Designing a minibinder against a DUF4145 domain-containing protein

The target is a DUF4145 domain-containing protein from Gammaproteobacteria.

Target sequence: MNFDARYLDEFNQRFVEFRAIEADVVMGKRTENGCGKAFALLDNMELSYASGAYYGCLVLACTAIEASLNHEFGDAGNLKSKIEMSGYGEEIDWLRLLRNKIIHKNESSIVEYVVDDQQESELKELCKLAFIMAHTIYFDPKKPA

Starting binder sequence: MTKEEKEFVNQLLLIILKNTAQKIEIQEKLLAQAIKYYNDAKAAGDKKEAKISKKDVKIAQGNIAYYEGQYAKYLALLGQ

Predicted starting complex, target first:
């Protein structure tokens, strides 16, 4: 299989991977967040994943979560506190920390300019977890009392 | 672009179009769900649930419009 055919197959299969997990996260839920910015960022994280841009996917997922939480709780306060207020703190704070390691040049980082098959597999699993949590926060916010 | 490059780009666009159509299908199911909840809430006299479901109807309609716009954009690039 030449590079072009392999890339097209992988590009398609990465979309299929997200479609396979999406229905369980979004169907049967009662309340959507409704932030258009967050929704567009969810779309862009999928395009990044399909393209093989896994670090981009992870950063965009965190950005979509932040946009969703700002819409829900307002702009004041920091992202860490809003993640805790969401009730999903145990499930998603790892992504905030990971985004920081990707972005900040002084952080010990998961970012490698040479990525082997093992590292790619790990990044893909992180992207699937990030997809689940970003969609959970958008499509299944915990109701305030 | 060469003939080979044009064909590669067209294959990428066809994959994106297929995915976008699948996203629209999901939003159409969410729209149908929201409409059902709205009608059930109205029949039960549950004003709080009716308000929530009506908002979800409008959100799903907006999401469908978003993806329909994306679909049209990608379709216009096909064969260029």
């Amino acid at each position: 299989m030449n590079f072009d055919a392999r890339y097209l197959d992988e590009f398609n299969q990465r979309f299929v991977e997200f479609r396979a997990i999406e229905a369980d996260v979004v169907m049967g839920k009662r309340t959507e967040n409704g932030c258009g910015k967050a929704f567009a960022l969810l779309d862009n994280m999928e395009l990044s994943y399909a393209s093989g841009a896994y670090y981009g996917c992870l950063v965009l997922a965190c950005t979509a979560i932040e946009a969703s939480l700002n819409h829900e709780f307002g702009d004041a306060g920091n992202l860490k506190s809003k993640i805790e207020m969401s009730g999903y703190g145990e499930e998603i704070d790892w992504l905030r920390l990971l985004r920081n390691k990707i972005i900040h040049k002084n952080e010990s980082s998961i970012v490698e300019y040479v990525v082997d098959d093992q590292q790619e597999s790990e990044l893909k699993e992180l992207c699937k977890l990030a997809f689940i949590m970003a969609h959970t926060i958008y499509f299944d916010p915990k109701k305030p009392a | 672009m060469t003939k080979e490059e044009k064909e590669f780009v067209n294959q990428l666009l066809l994959i994106i179009l297929k995915n976008t159509a699948q996203k629209i299908e999901i939003q159409e199911k969410l729209l149908a769900q929201a409409i059902k909840y709205y009608n059930d809430a109205k029949a039960a006299g549950d004003k709080k649930e009716a308000k929530i479901s009506k908002k979800d109807v409008k959100i799903a309609q907006g999401n469908i419009a978003y993806y329909e716009g994306q679909y049209a954009k990608y379709l216009a690039l096909l064969g260029q």

All structures and binding outcomes here were predicted by computer, and none was measured.

1. The first step swapped two binder residues, Asn19His and Asp56Glu. In helix 1, Asn19 had touched the target's Phe15 and hydrogen-bonded to its Arg19; in helix 2, Asp56 had bonded to the backbone of the target's Glu32. The variant ranked higher and became the parent sequence. His19 lay against the target's Phe15 and Val16 and bonded to its Asn12, as binder Lys18 now did too. Glu56 formed a salt bridge with the target's Arg30. Either the broader ring or the longer acid may have helped.

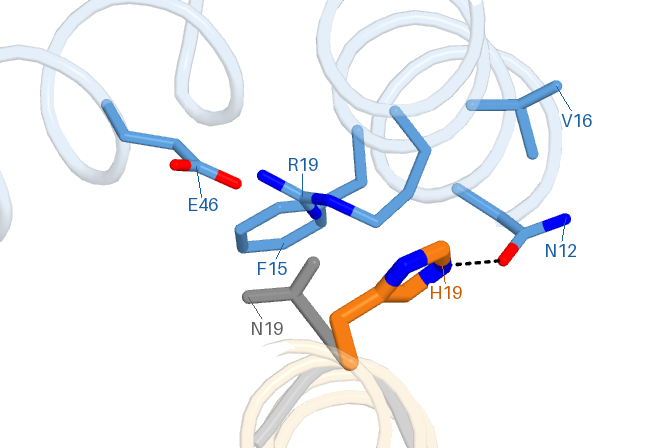
Asn19His beside the target's Asn12, Phe15, Val16 and Arg19, with the old side chain gray, the new one orange and target residues blue. Dashes in these pictures mark polar contacts in a single prediction; some don't hold up in repeat predictions, and the text doesn't count them.

2. Next came Lys23Val and Tyr66Arg. Lys23 had formed salt bridges with the target's Glu22 and Glu46, while Tyr66 had covered its Phe39 and Ala40 and hydrogen-bonded to Asp43. These swaps were predicted to impair binding severely. Val23 touched only the target's Arg19, and Arg66 only its Phe39. Both had abandoned acidic partners, a plausible source of the loss.

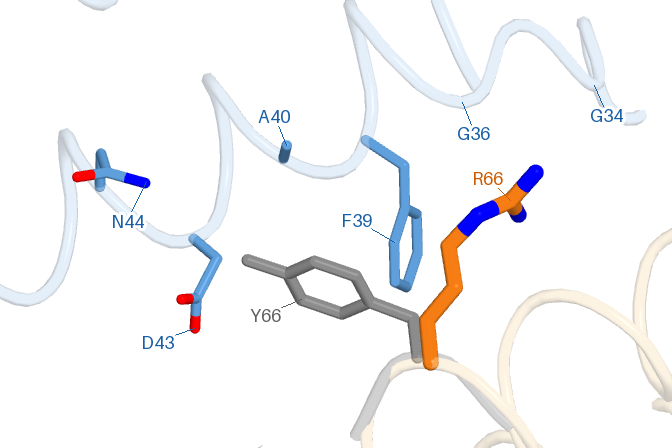
Tyr66Arg near the target's Phe39, Ala40 and Asp43.

3. Leu12Phe was paired with Ile52Met. Leu12 had nestled against the target's Tyr7, Leu8 and Phe11; Ile52 had only grazed its Arg30 and Glu32. The design ranked far lower. Phe12 kept the same partners, Met52 remained peripheral, and binder Ile16 lost the target's Phe15. A rigid ring may have fitted poorly, though the contacts explained little.

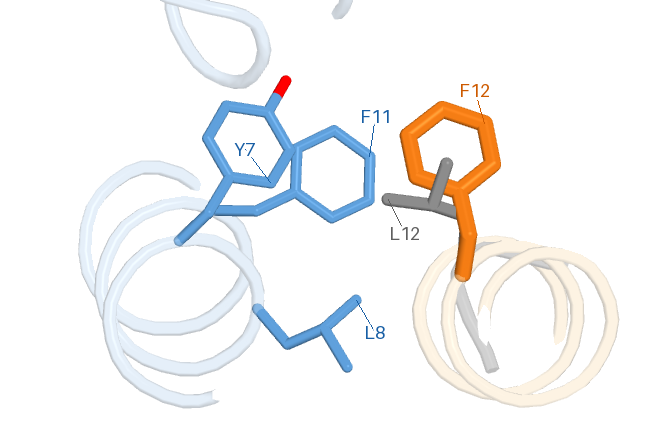
Leu12Phe against the target's Tyr7, Leu8 and Phe11.

4. This step combined Ile26Gln, Lys55Tyr and Glu56Leu. Ile26 had rested on the target's Glu22, Lys55 had bonded to its Glu32 backbone, and Glu56 had paired with its Arg30. A much weaker binder was expected, and the complex could not be modelled reliably. Removing polar groups beside a charged loop may have contributed.

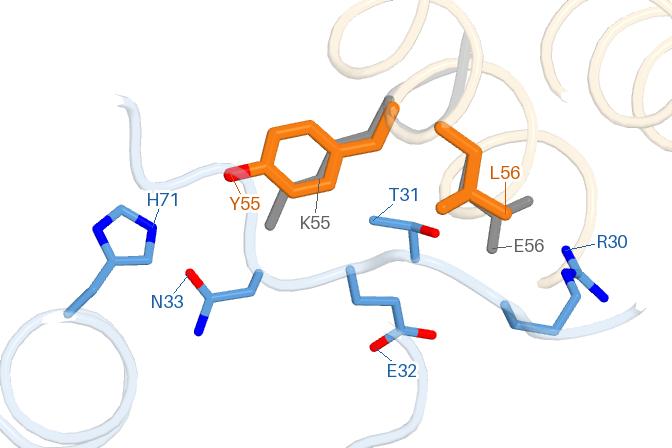
Glu56Leu and Lys55Tyr, laid onto the parent's pose, near the target's Arg30, Thr31 and Glu32.

5. Glu56Gln arrived with Asn63Met. Glu56 had bridged to the target's Arg30 while sitting near the like-charged Glu32; Asn63 had touched its Phe39 and bonded to Tyr138. The ranking was essentially unchanged, so the parent sequence stayed. Gln56 hydrogen-bonded to Arg30, including its backbone, and Met63 lay against the target's Phe39, Tyr138 and Phe139. New bonds and packing may have offset those surrendered.

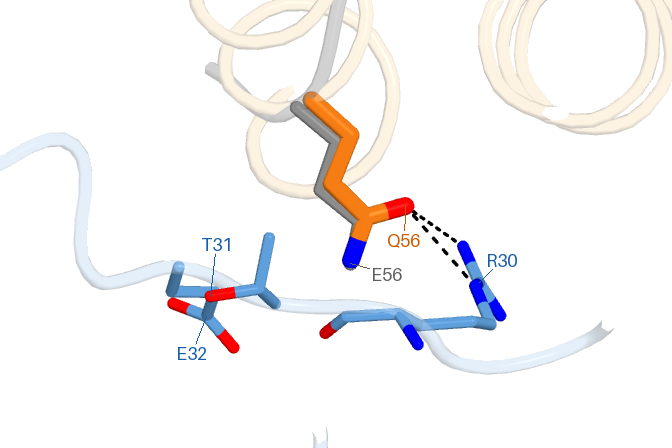
Glu56Gln at the target's Arg30, Thr31 and Glu32.

6. Glu56Gln returned with Asn63Gln, again replacing the binder's links to the target's Arg30, Phe39 and Tyr138. Predicted binding held about level, and neither swap was kept. Gln56 bonded to Arg30 as before, and Gln63 preserved asparagine's contacts. Apparently a neutral hydrogen-bonding group could stand in for the charge at position 56.

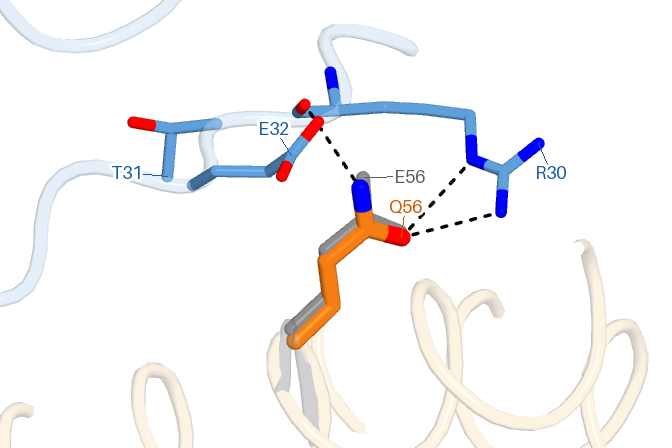
Glu56Gln alongside the target's Arg30 and Glu32.

7. Leu12Met, Ile52Ala and Tyr67Leu followed. Leu12 had contacted the target's Tyr7, Leu8 and Phe11, Ile52 had skimmed its Arg30 and Glu32, and Tyr67 had touched its Phe39 and Asp43. This design was expected to be a stronger binder and became the parent sequence. Met12 retained its partners, Ala52 settled against Glu32, and Leu67 kept Phe39. Binder Lys23 shifted a salt bridge from the target's Glu22 to Asp43, and binder Gln27 reached its Phe139. Smaller or more flexible side chains perhaps eased the fit, but no swap was tested alone.

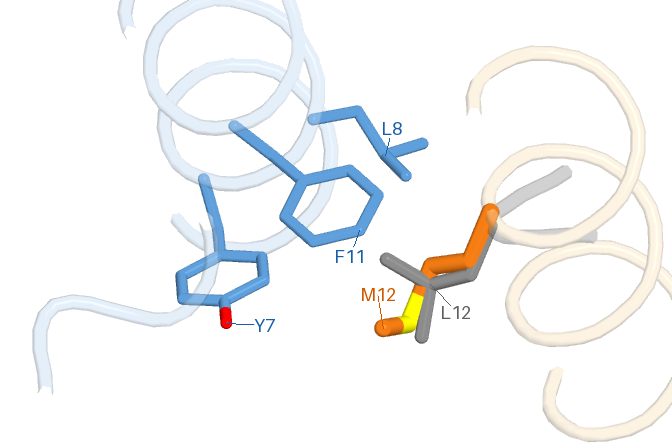
Leu12Met beside the target's Tyr7, Leu8 and Phe11.

8. The next swaps were Ile15Leu, Ile16Met and Lys18His. Ile15 had spanned the target's Leu8, Phe11, Asn12 and Phe15; Ile16 had touched both phenylalanines, and Lys18 had bonded to Asn12. The variant ranked lower. Met16 kept its partners, but Leu15 lost Leu8 and Phe15, and neither His18 nor His19 of the binder bonded to Asn12. Isoleucine's shape may have suited position 15 better.

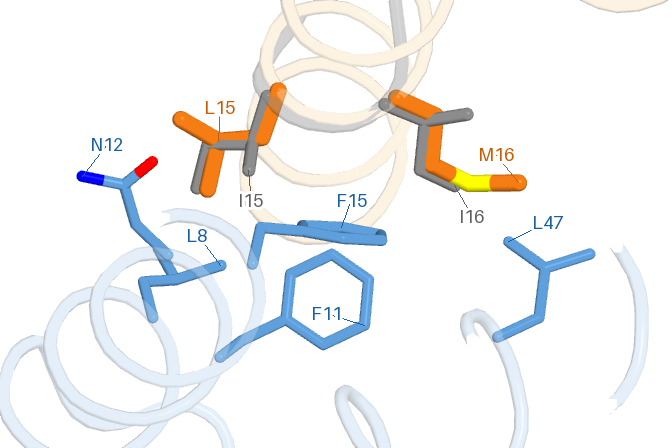
Ile15Leu and Ile16Met facing the target's Leu8, Phe11, Asn12 and Phe15.

9. Leu30Met accompanied Gln70Tyr. Leu30 had leaned on the target's Phe139, and Gln70 had scarcely reached its Asp43. Together they were predicted to impair binding. Met30 added the target's Val26, but Tyr70 found no lasting partner, and binder Gln27 and Gln33 lost packing against the target's Phe139 and Gly28, respectively. Disturbing those neighbours may have outweighed the gain.

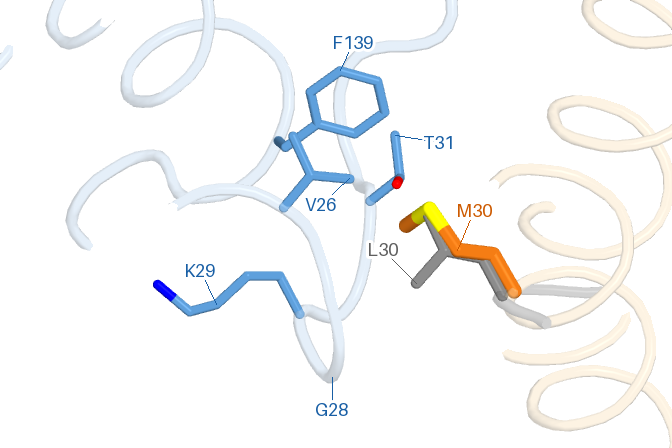
Leu30Met near the target's Val26, Gly28 and Phe139.

10. Ile15Ser, Lys23Gln and Asn63Tyr went in together. Ile15 had covered the patch around the target's Phe11, Lys23 had bridged to its Asp43 and Glu46, and Asn63 had bonded to its Tyr138. The ranking fell sharply, and no dependable pose emerged. Giving up both hydrophobic bulk and a paired charge may have been too costly.

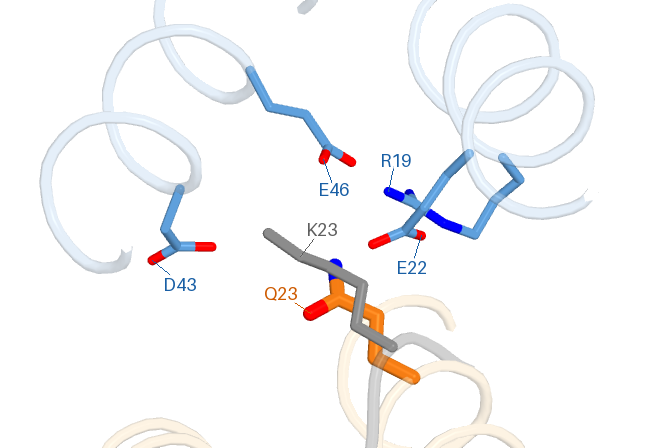
Lys23Gln, laid onto the parent's pose, among the target's Arg19, Glu22, Asp43 and Glu46.

11. This step introduced Gln27Met, Glu49Gly and Tyr66Phe. Gln27 had touched the target's Phe39 and Phe139, Glu49 had paired with its Arg30, and Tyr66 had bonded to its Asp43. The result was expected to be a far weaker binder. Met27 and Phe66 preserved the packing, but the salt bridge and the hydroxyl's bond vanished. Those losses probably mattered, and glycine may also have loosened helix 2.

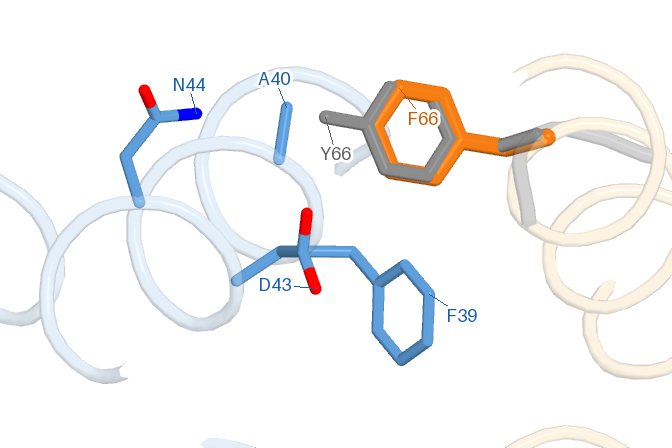
Tyr66Phe beside the target's Phe39, Ala40 and Asp43.

12. Met12Leu was combined with Ile15Ala and Lys18Thr. Met12 and Ile15 had shared the target's Leu8 and Phe11, and Lys18 had bonded to its Asn12. This design ranked below the parent sequence. Leu12 matched methionine's contacts, but Ala15 reached only the target's Phe11 and Phe15, and Thr18 made no stable contact. The shortened side chains likely left Leu8 and Asn12 less well covered.

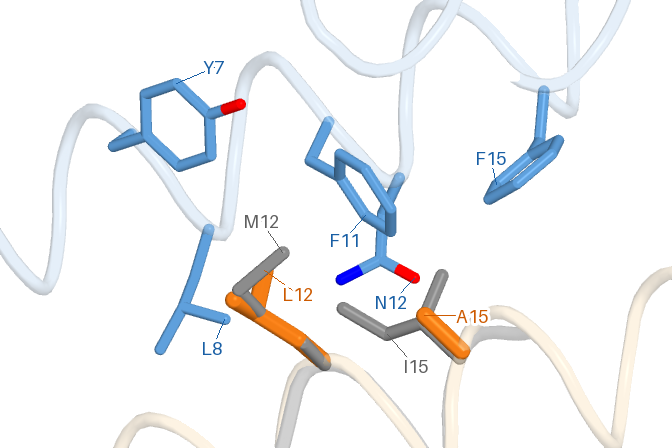
Ile15Ala and Met12Leu opposite the target's Tyr7, Leu8, Phe11, Asn12 and Phe15.

13. Asn63Leu and Leu67Thr changed residues that had both touched the target's Phe39, with Asn63 also bonding to its Tyr138. Weaker binding was predicted. Leu63 met the target's Phe39, Tyr138 and Phe139, but Thr67 hardly reached Phe39, and binder Gln27 lost both phenylalanines. Since methionine at 63 had been tolerated with similar contacts in step 5, threonine or leucine's branched shape seemed likelier causes than the missing hydrogen bond.

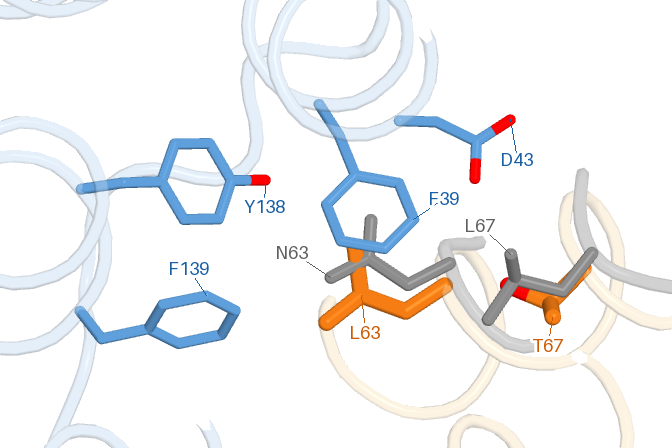
Asn63Leu and Leu67Thr near the target's Phe39, Tyr138 and Phe139.

14. Ile16Phe came with Lys23Asn. Ile16 had rested on the target's Phe11 and Phe15, and Lys23 had paired with its Asp43 and Glu46. The variant ranked much lower. Phe16 additionally reached the target's Leu47, but Asn23 bonded only to its Arg19, and the binder's hydrogen bonds to the target's Asn12 disappeared. As in steps 2 and 10, the missing lysine charge was a likely contributor.

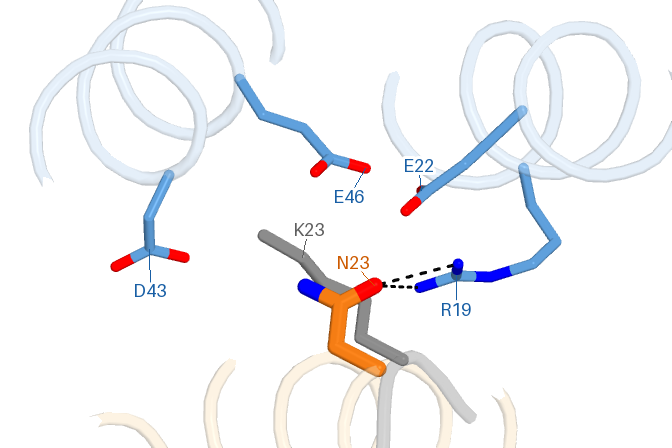
Lys23Asn among the target's Arg19, Glu22, Asp43 and Glu46.

15. Lys18Glu and Glu56Arg each reversed a charge. Lys18 had bonded to the target's Asn12, and Glu56 had lain along its Arg30, Thr31 and Glu32. The pair was predicted to impair binding. Glu18 had no steady partner, while Arg56 bonded to the Arg30 backbone but brought two positive charges together. That repulsion may have hurt, given that neutral glutamine had been tolerated.

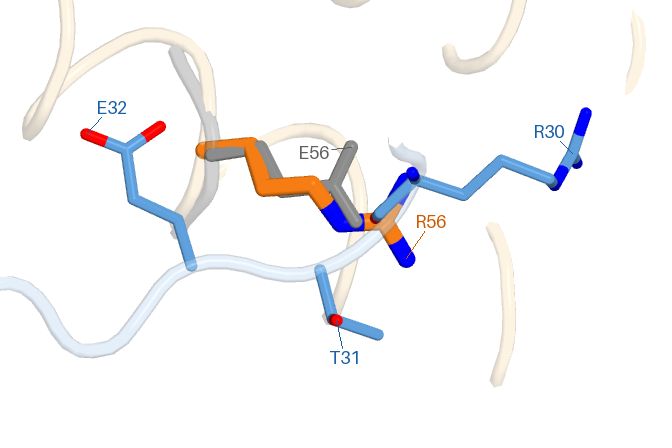
Glu56Arg next to the target's Arg30, Thr31 and Glu32.

16. His19Tyr joined Gln27Met and Glu49Gly. His19 had engaged the target's Asn12, Phe15 and Val16, Gln27 its Phe39 and Phe139, and Glu49 its Arg30. The design ranked lower. Tyr19 and Met27 kept those partners, but Gly49 lost the salt bridge, a possible cause. The milder decline than in step 11 suggested that Tyr66's hydroxyl mattered, although Tyr19 could have compensated instead.

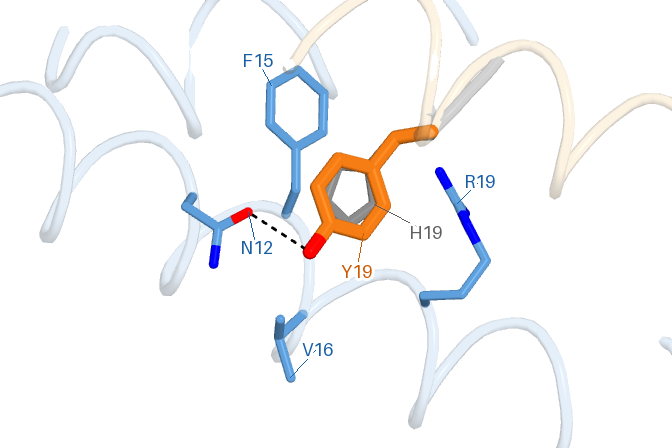
His19Tyr against the target's Asn12, Phe15 and Val16.

The best design came from step 7 and carried Leu12Met, Asn19His, Ile52Ala, Asp56Glu and Tyr67Leu. It ranked above the start, with a confidently predicted interface.

Final binder sequence: MTKEEKEFVNQMLLIILKHTAQKIEIQEKLLAQAIKYYNDAKAAGDKKEAKASKKEVKIAQGNIAYLEGQYAKYLALLGQ

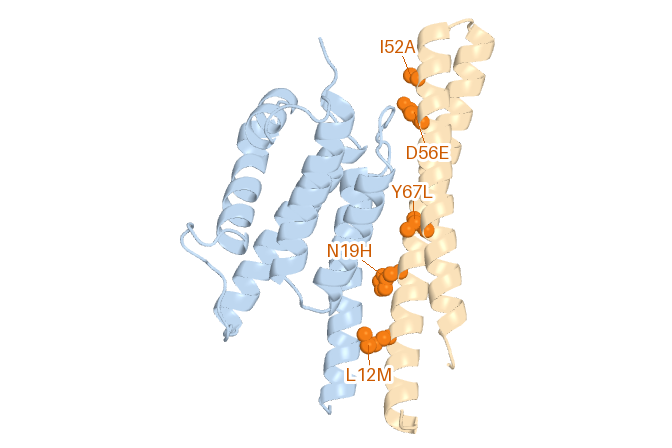
The final complex, with the target pale blue, the binder pale orange and side chains differing from the start as orange spheres.

Although swaps always came in groups, the predictions favored a consistent pattern. Binder helix 1 covered the target's Tyr7, Leu8, Phe11 and Phe15 with hydrophobic Phe8, Met12, Ile15 and Ile16, while binder Lys18 and His19 hydrogen-bonded to the target's Asn12. The target's Asp43 and Glu46 favored a positive lysine at binder position 23, with Tyr66 also offering Asp43 a hydroxyl. Its Phe39 was served by binder Gln27, Asn63, Tyr66 and Leu67, and its Arg30 loop by Glu49, a small residue at 52, and glutamate or glutamine at 56.

Above all, the predictions argued against replacing binder Lys23 or Tyr66. They also disfavored designs with phenylalanine at binder position 12 or 16, anything tried in place of Ile15, glycine at 49, or leucine or arginine at 56.